# Fitting a minibinder to a ProQ/FinO family protein

How can a small helical protein grip a surface that mixes charged side chains, nonpolar patches and exposed backbone? Polar groups give up water when they are buried, so they need suitable partners in return. This site on a ProQ/FinO family protein from Gammaproteobacteria poses that problem for a 65-residue minibinder.

Target sequence: MTEIIIKKRKTLSLNRTPKSEETPKKVKPVTPPVPPQISKEEKELNVKHCIEQGTKEKQQRFKACRSWLFSKWPEIFDKKNVRPLALGIYREIQEAHAKDGGEETLGFGSVVPIKRNLAKWCGHGDYLKALVEVDAKRYNLQGDAVGEVTEAQRNEALSALSRRKIEVAQRPD

Starting binder: QREFERKYADLLNAFVQSMAEGRRDGYSPGDLQDQEDNLVAFMASQMESEDLPSLRRFLRRWRAQ

The two are predicted to dock like this:
Amino acid sequence: MTEIIIKKRKTLSLNRTPKSEETPKKVKPVTPPVPPQISKEEKELNVKHCIEQGTKEKQQRFKACRSWLFSKWPEIFDKKNVRPLALGIYREIQEAHAKDGGEETLGFGSVVPIKRNLAKWCGHGDYLKALVEVDAKRYNLQGDAVGEVTEAQRNEALSALSRRKIEVAQRPD
Amino acid sequence: QREFERKYADLLNAFVQSMAEGRRDGYSPGDLQDQEDNLVAFMASQMESEDLPSLRRFLRRWRAQ
Repeated sequence: MTEIIIKKRKTLSLNRTPKSEETPKKVKPVTPPVPPQISKEEKELNVKHCIEQGTKEKQQRFKACRSWLFSKWPEIFDKKNVRPLALGIYREIQEAHAKDGGEETLGFGSVVPIKRNLAKWCGHGDYLKALVEVDAKRYNLQGDAVGEVTEAQRNEALSALSRRKIEVAQRPD
Repeated sequence: QREFERKYADLLNAFVQSMAEGRRDGYSPGDLQDQEDNLVAFMASQMESEDLPSLRRFLRRWRAQ
């Protein structure tokens, strides 16, 4: 809040106000046709840089959310013990996000970062393999078994593993 | 089908929004496919088994657009 980024950007409008567009009623020459002559290659690089910066910010929010999930529920988001998740767990995680102070405290929103993390977790081969285990159960955020994986869900997970060419151990004897 | 889309609106809207964002962000075709696969696995994992055929129908329509 402090001053300002300002210093250079606000450098005074030495040049006539950084942002004075009050309404260019129809005046085209608001921008002098001046050179900085931006070549087509330079314009393309500028666009790419903006896209890369936006992607970096999304990745930072994704990683912050991942760290929060793994810290908040380490027994559930445990790569060495992957278990199917309860139906509705996405909404429970959103409620915990709000209780932990929301986006202003945590640094990421409650919809996209959580959904992307859950998609990455649930799409991983180890999660899909957990769904196909015999007698697989579904676990809530507290680690309690609260449901079962149905045969239809198991078959759906088998299809996903097959499309990704992930080998599944044959039926355990 | 209208009832399915109402019941799972949060999941389905998030899917459509995430795929649209990936296209706007210039994801490669392979990255878009990986994102779709992950989101589909997540949605299927969070839906009741009797709703899975409706999910498949929704995906067929979405892919045909």

All structures and binding changes here are computational predictions, not experimental observations. Each design mutates the parent sequence, meaning the best binder so far, and replaces it only if predicted binding improves.

## Helix 2 and its helix 1 flank

Is the design with Glu21Gln and Gln46Tyr better, worse or a tie? Far worse, by prediction. Binder Gln46 hydrogen-bonds to the backbone of target Ala86, Gly88 and Ile89, while Glu21 only grazes target Lys58. The mutant cannot be placed reliably. Tyrosine probably cannot reproduce the amide's bonds, but either mutation could be responsible.

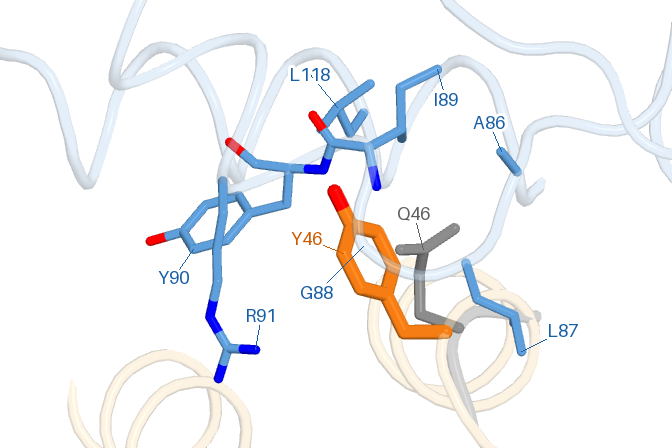
Gln46Tyr overlaid on the parent pose near target Ala86, Gly88 and Ile89, with the old side chain gray, the new one orange and target residues blue. Each close-up shows one of several predicted models, with close polar atoms joined by dashes; some don't hold up in repeat predictions, and the text doesn't count them.

Does Phe42Met hurt binding? No, it is predicted to help, and it enters the parent sequence. Methionine keeps the ring's contacts with target Lys115, Leu118, Ala119 and Cys122, losing the one with Tyr90. A flexible chain may fit this largely nonpolar patch more comfortably.

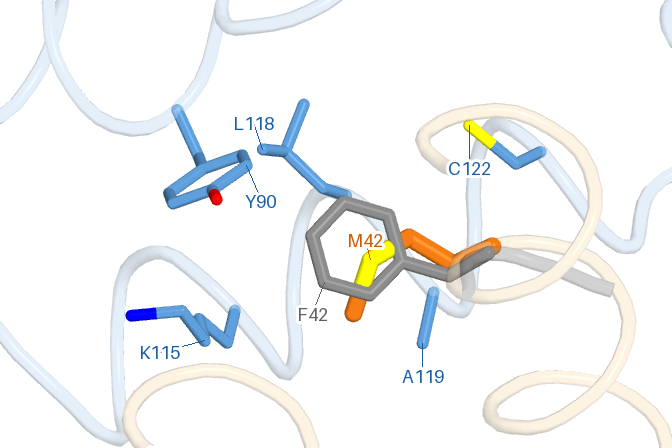
Phe42Met among target Tyr90, Lys115, Leu118, Ala119 and Cys122.

Do Asp10Asn and Gln17Tyr together weaken or strengthen binding? They weaken it greatly in the model. Binder Asp10 brushes target Arg91 and Lys115, and Gln17 brushes target Val112; neither replacement holds a contact. The binder shifts, and its Met47, Ser49 and Leu52 lose contacts with target Thr150 or Gln153.

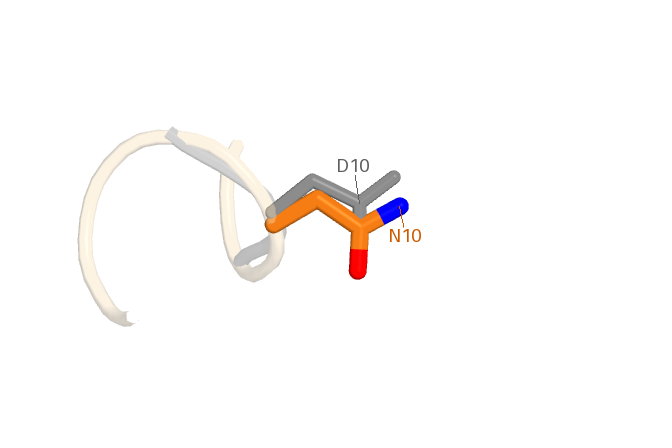
Asp10Asn, with the parent overlaid on the new pose and no target residue near enough to draw.

If the binder carried Asp10Trp, would binding get stronger? No, predicted binding weakens sharply, and no dependable pose emerges. Although aspartate only skims target Arg91 and Lys115, a small acid plausibly suits these positive neighbors better than a bulky ring.

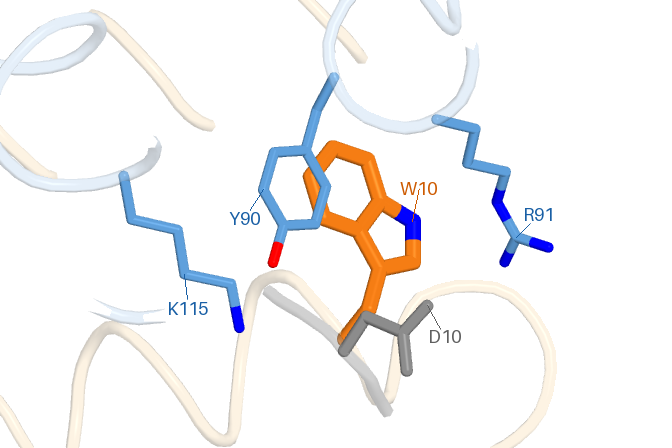
Asp10Trp beside target Tyr90, Arg91 and Lys115.

## Contacts across the three helices

What is the verdict on Glu21Lys with Arg56His? Unfavorable: much weaker predicted binding. The binder docks differently, with Lys21 lacking glutamate's light contacts to target Lys58 and Val112. Position 56 trades a salt bridge with target Glu156 for packing against target Val47. Charge reversal near a lysine may contribute, though this pair cannot establish that.

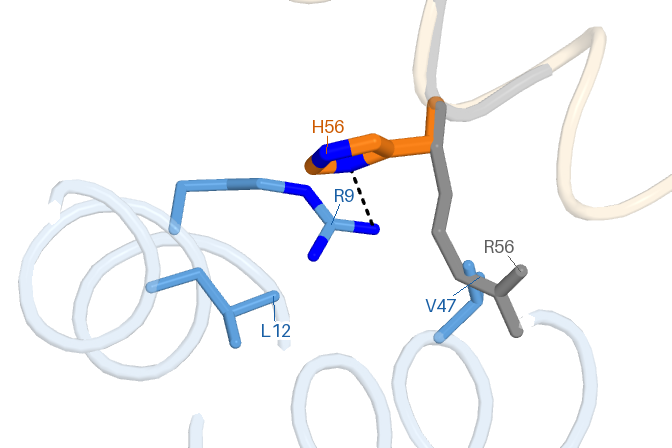
Arg56His near target Arg9, Leu12 and Val47, with the parent overlaid on the new pose.

How do Ser18Gly and Leu52Phe look together? Poor; modelled binding deteriorates badly. In the parent sequence, Ser18 lightly meets target Val112 and Arg116, and Leu52 rests against target Ala152 and Gln153. The mutant's placement is uncertain. Glycine could loosen helix 1, or phenylalanine could crowd the helix 3 contact.

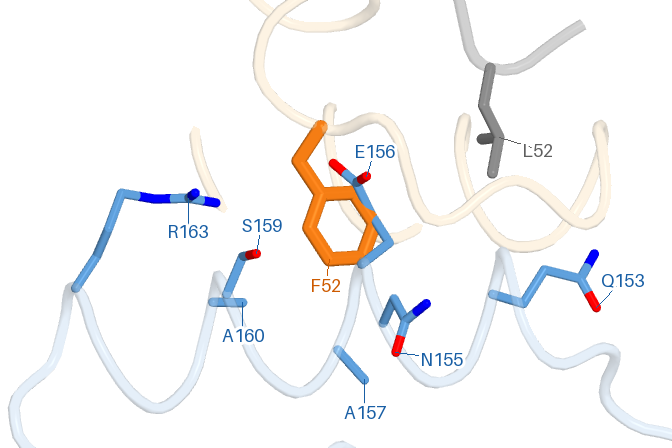
Leu52Phe overlaid on the parent pose near target Gln153, Glu156 and Ala157.

Does Leu11Phe with Gln46Ala come out better, worse or tied? Much worse in the prediction, with no trustworthy pose. Binder Leu11 normally lies against target Tyr90 and Lys115. Alanine cannot supply Gln46's side-chain hydrogen bonds to the target backbone, a likely cost that is entangled with the added bulk at position 11.

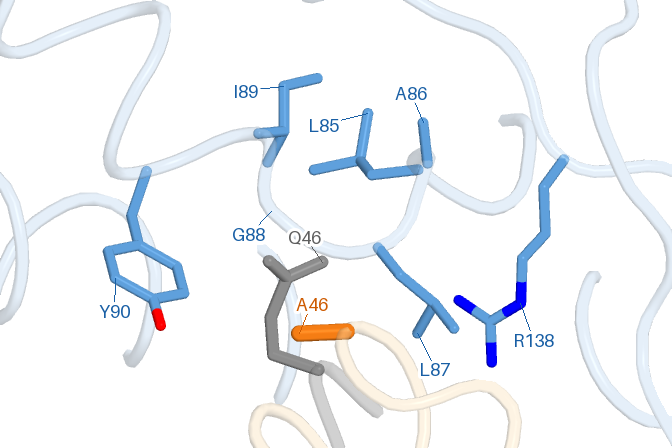
Gln46Ala overlaid on the parent pose beside target Ala86, Gly88, Ile89 and Tyr90.

## Helix 1 and target Lys58

Does Arg24Ile hurt binding? Yes, it is predicted to hurt severely. Binder Arg24 sits near the similarly charged target Lys58, so removing its charge might seem helpful, yet the mutant finds no convincing pose. The contacts do not explain this result.

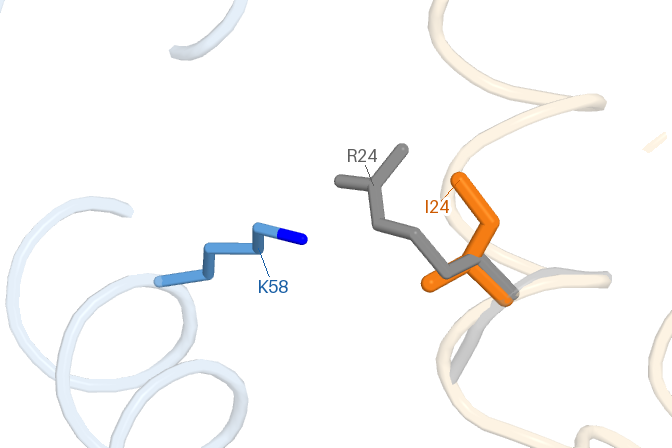
Arg24Ile overlaid on the parent pose beside target Lys58.

Do Leu11Phe and Glu21Leu weaken or strengthen binding? They weaken computed binding greatly. Position 11 loses its packing against target Tyr90 and Lys115, and position 21 its faint contacts with target Lys58 and Val112. The pose shifts, moving binder Arg24 away from that Lys58. Neither mutation is tested alone, so the cause is unresolved.

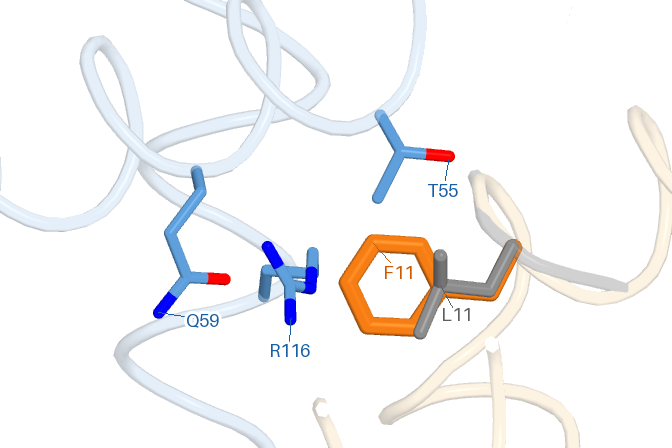
Leu11Phe near target Thr55, Gln59 and Arg116, with the parent overlaid on the new pose.

Would Asp25Ser make binding stronger? No, it is expected to become far weaker. Binder Asp25 forms a salt bridge with target Lys58, whereas serine scarcely reaches target Ile51 and Lys58. Serine may be too short to make a useful polar contact here.

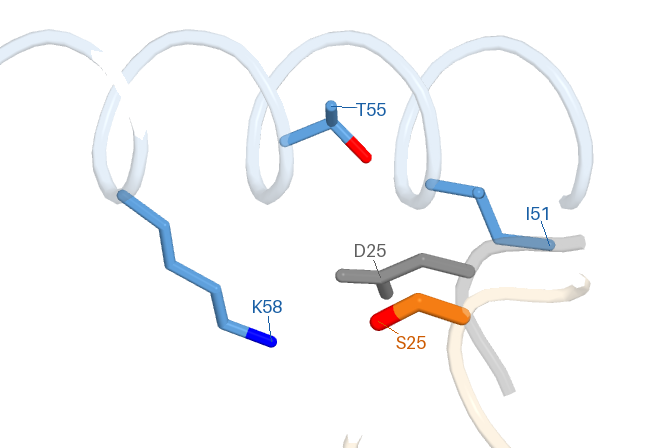
Asp25Ser near target Ile51, Thr55 and Lys58.

## Facing target Lys115 and Arg116

What is the verdict on Gln35Glu? Favorable: stronger predicted binding, so it joins Phe42Met in the parent sequence. Glutamine at this helix 2 position has no lasting target partner, but glutamate forms a salt bridge with target Arg116. The two side chains are similar in size, which points to charge as the benefit.

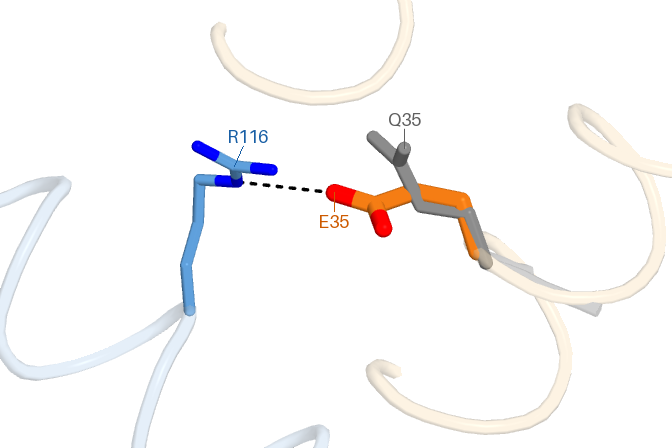
Gln35Glu beside target Arg116.

How does Gln17Leu with Leu39Ser look? Promising: modelled binding improves, and both mutations are carried forward. Position 17 goes from packing against target Val112 to grazing it and Val111. Position 39 exchanges packing against target Ala119 for a hydrogen bond to target Lys115.

Elsewhere, binder Ser18 gains a hydrogen bond to that lysine, and binder Asp10 gains packing with target Tyr90 and a salt bridge with Arg91. Binder Leu11, Ser45 and Gln46 each lose a contact. Giving the lysine polar partners may outweigh those losses, but neither mutation earns the credit alone.

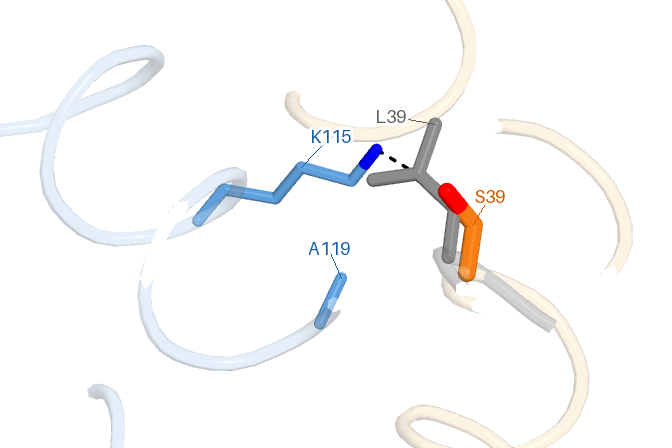
Leu39Ser beside target Lys115 and Ala119.

## Salt bridges on helices 3 and 1

Is Arg56Thr better, worse or a tie? A predicted tie, so the parent sequence keeps arginine. Threonine gives up the salt bridge to target Glu156 and finds no steady partner, while binder Ser18 gains packing against target Val112. This bridge appears dispensable.

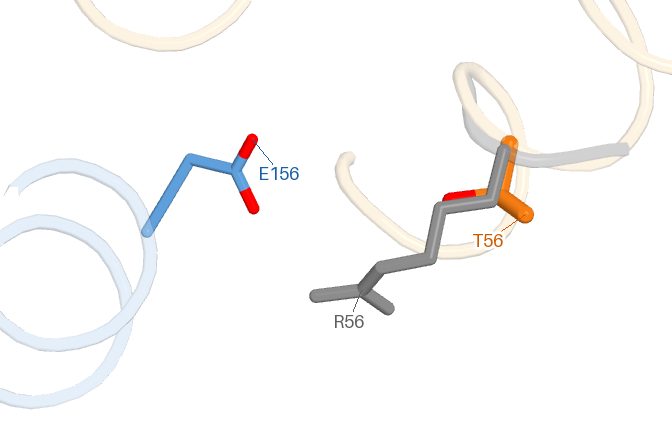
Arg56Thr near target Glu156.

Does Asp25Asn hurt binding? No, computed binding is essentially unchanged, and aspartate stays. Packing and a salt bridge with target Lys58 give way to a backbone hydrogen bond with target Thr55. Binder Ser18 and Glu35 also gain packing. The contrast with serine suggests that size and polarity matter more than charge, although the parent sequences differ.

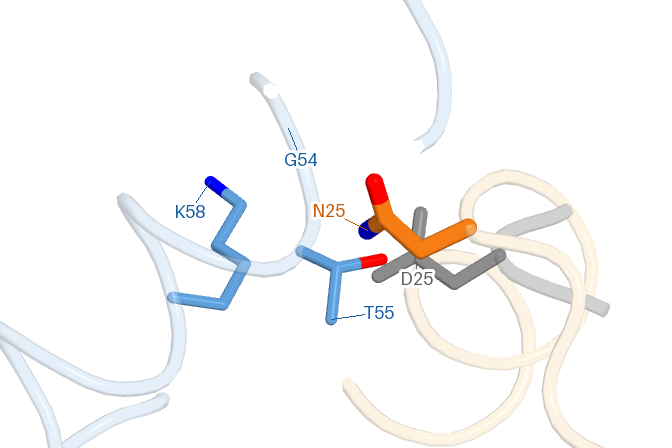
Asp25Asn near target Gly54, Thr55 and Lys58.

## The loop and the start of helix 3

Does Glu48Tyr weaken or strengthen binding? It weakens predicted binding drastically. Glu48, in the binder loop before helix 3, leans on target Leu87, and the mutant has no well-defined pose. The ring might disturb the loop, but the contacts offer no clear explanation.

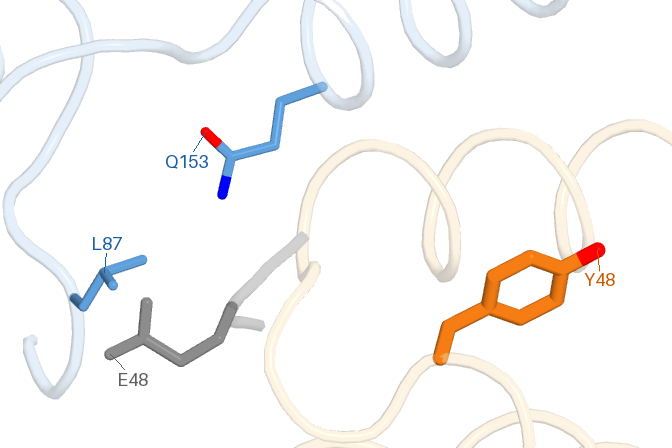
Glu48Tyr overlaid on the parent pose near target Leu87 and Gln153.

If the binder carried Leu52Ser, would it bind more strongly? No, the model expects far weaker binding and cannot settle on a placement. Leucine covers target Ala152, which a small polar serine probably cannot do. Along with the earlier phenylalanine design, this suggests a need for a medium-sized nonpolar side chain.

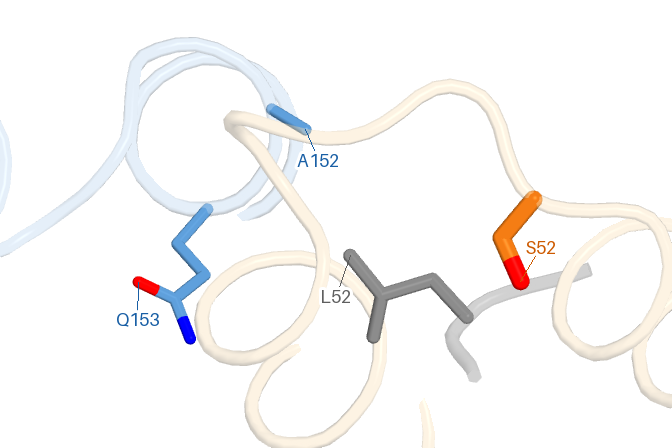
Leu52Ser overlaid on the parent pose beside target Ala152 and Gln153.

## Along target Val112, Lys115 and Arg116

What is the verdict on Ser18Thr? Indifferent: no real change is predicted, and serine stays. Threonine retains the hydrogen bond to target Lys115 and packing against Lys115 and Arg116, adds target Val112, and lacks the backbone hydrogen bond with Arg116. The shared hydroxyl may make the two nearly interchangeable.

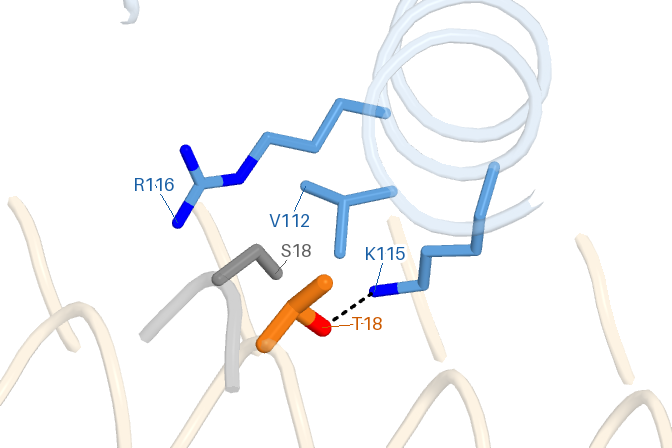
Ser18Thr among target Val112, Lys115 and Arg116.

How does Ala14Phe look? Unremarkable, with predicted binding about level, so it is not kept. The ring extends alanine's packing against target Lys115 to Arg116, and binder Leu11 and Ser45 gain contacts. However, binder Ser18 loses its hold on target Lys115, and Asp10 its packing with target Tyr90. Gains and losses may cancel.

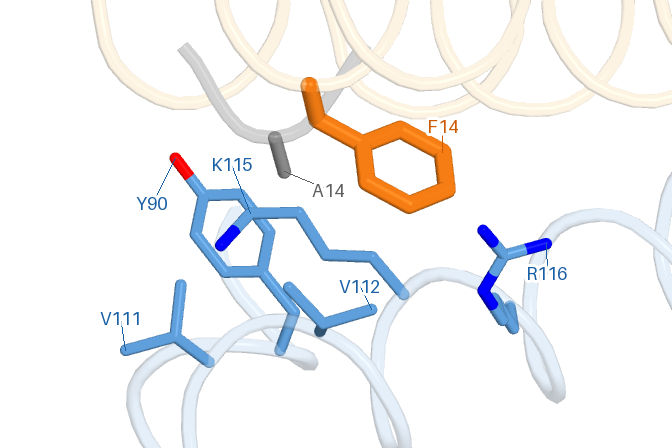
Ala14Phe near target Tyr90, Val112, Lys115 and Arg116.

Is Glu35Asp better, worse or a tie? A tie in the model, leaving glutamate in place. Glutamate now bridges to both target Lys115 and Arg116, while the shorter aspartate pairs only with the lysine. A negative charge beside this basic pair seems sufficient at either length.

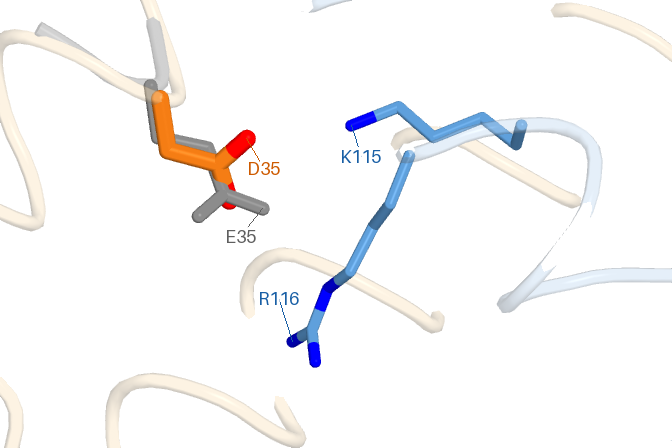
Glu35Asp beside target Lys115 and Arg116.

## What the target wants from a binder

The best design carries Gln17Leu, Gln35Glu, Leu39Ser and Phe42Met. It is predicted to bind far better than the start, with a confidently modelled interface.

Final binder: QREFERKYADLLNAFVLSMAEGRRDGYSPGDLQDEEDNSVAMMASQMESEDLPSLRRFLRRWRAQ

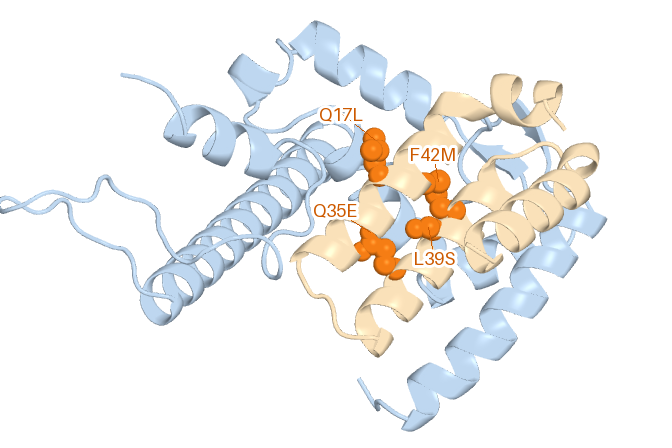
The whole final complex, with the target pale blue, the binder pale orange and side chains that differ from the start as orange spheres.

The predictions favor an acid at binder position 35, facing target Lys115 and Arg116, and accept serine or threonine at binder position 18. They also favor binder Ser39 and Leu17, tested only as a pair. For nonpolar packing, they prefer flexible Met42 against target Leu118, Ala119 and Cys122, and Leu52 against target Ala152.

They support keeping binder Asp10, Arg24 and Glu48, with aspartate or asparagine at 25. Binder Gln46, whose amide meets the target backbone, looks worth preserving along with Leu11 and Glu21, though that evidence comes only from paired mutations. Position 14 tolerates phenylalanine, and 56 tolerates threonine.

The predictions argue against large aromatic rings at binder positions 10 and 48, isoleucine at 24, and shrinking 25 or 52 to serine.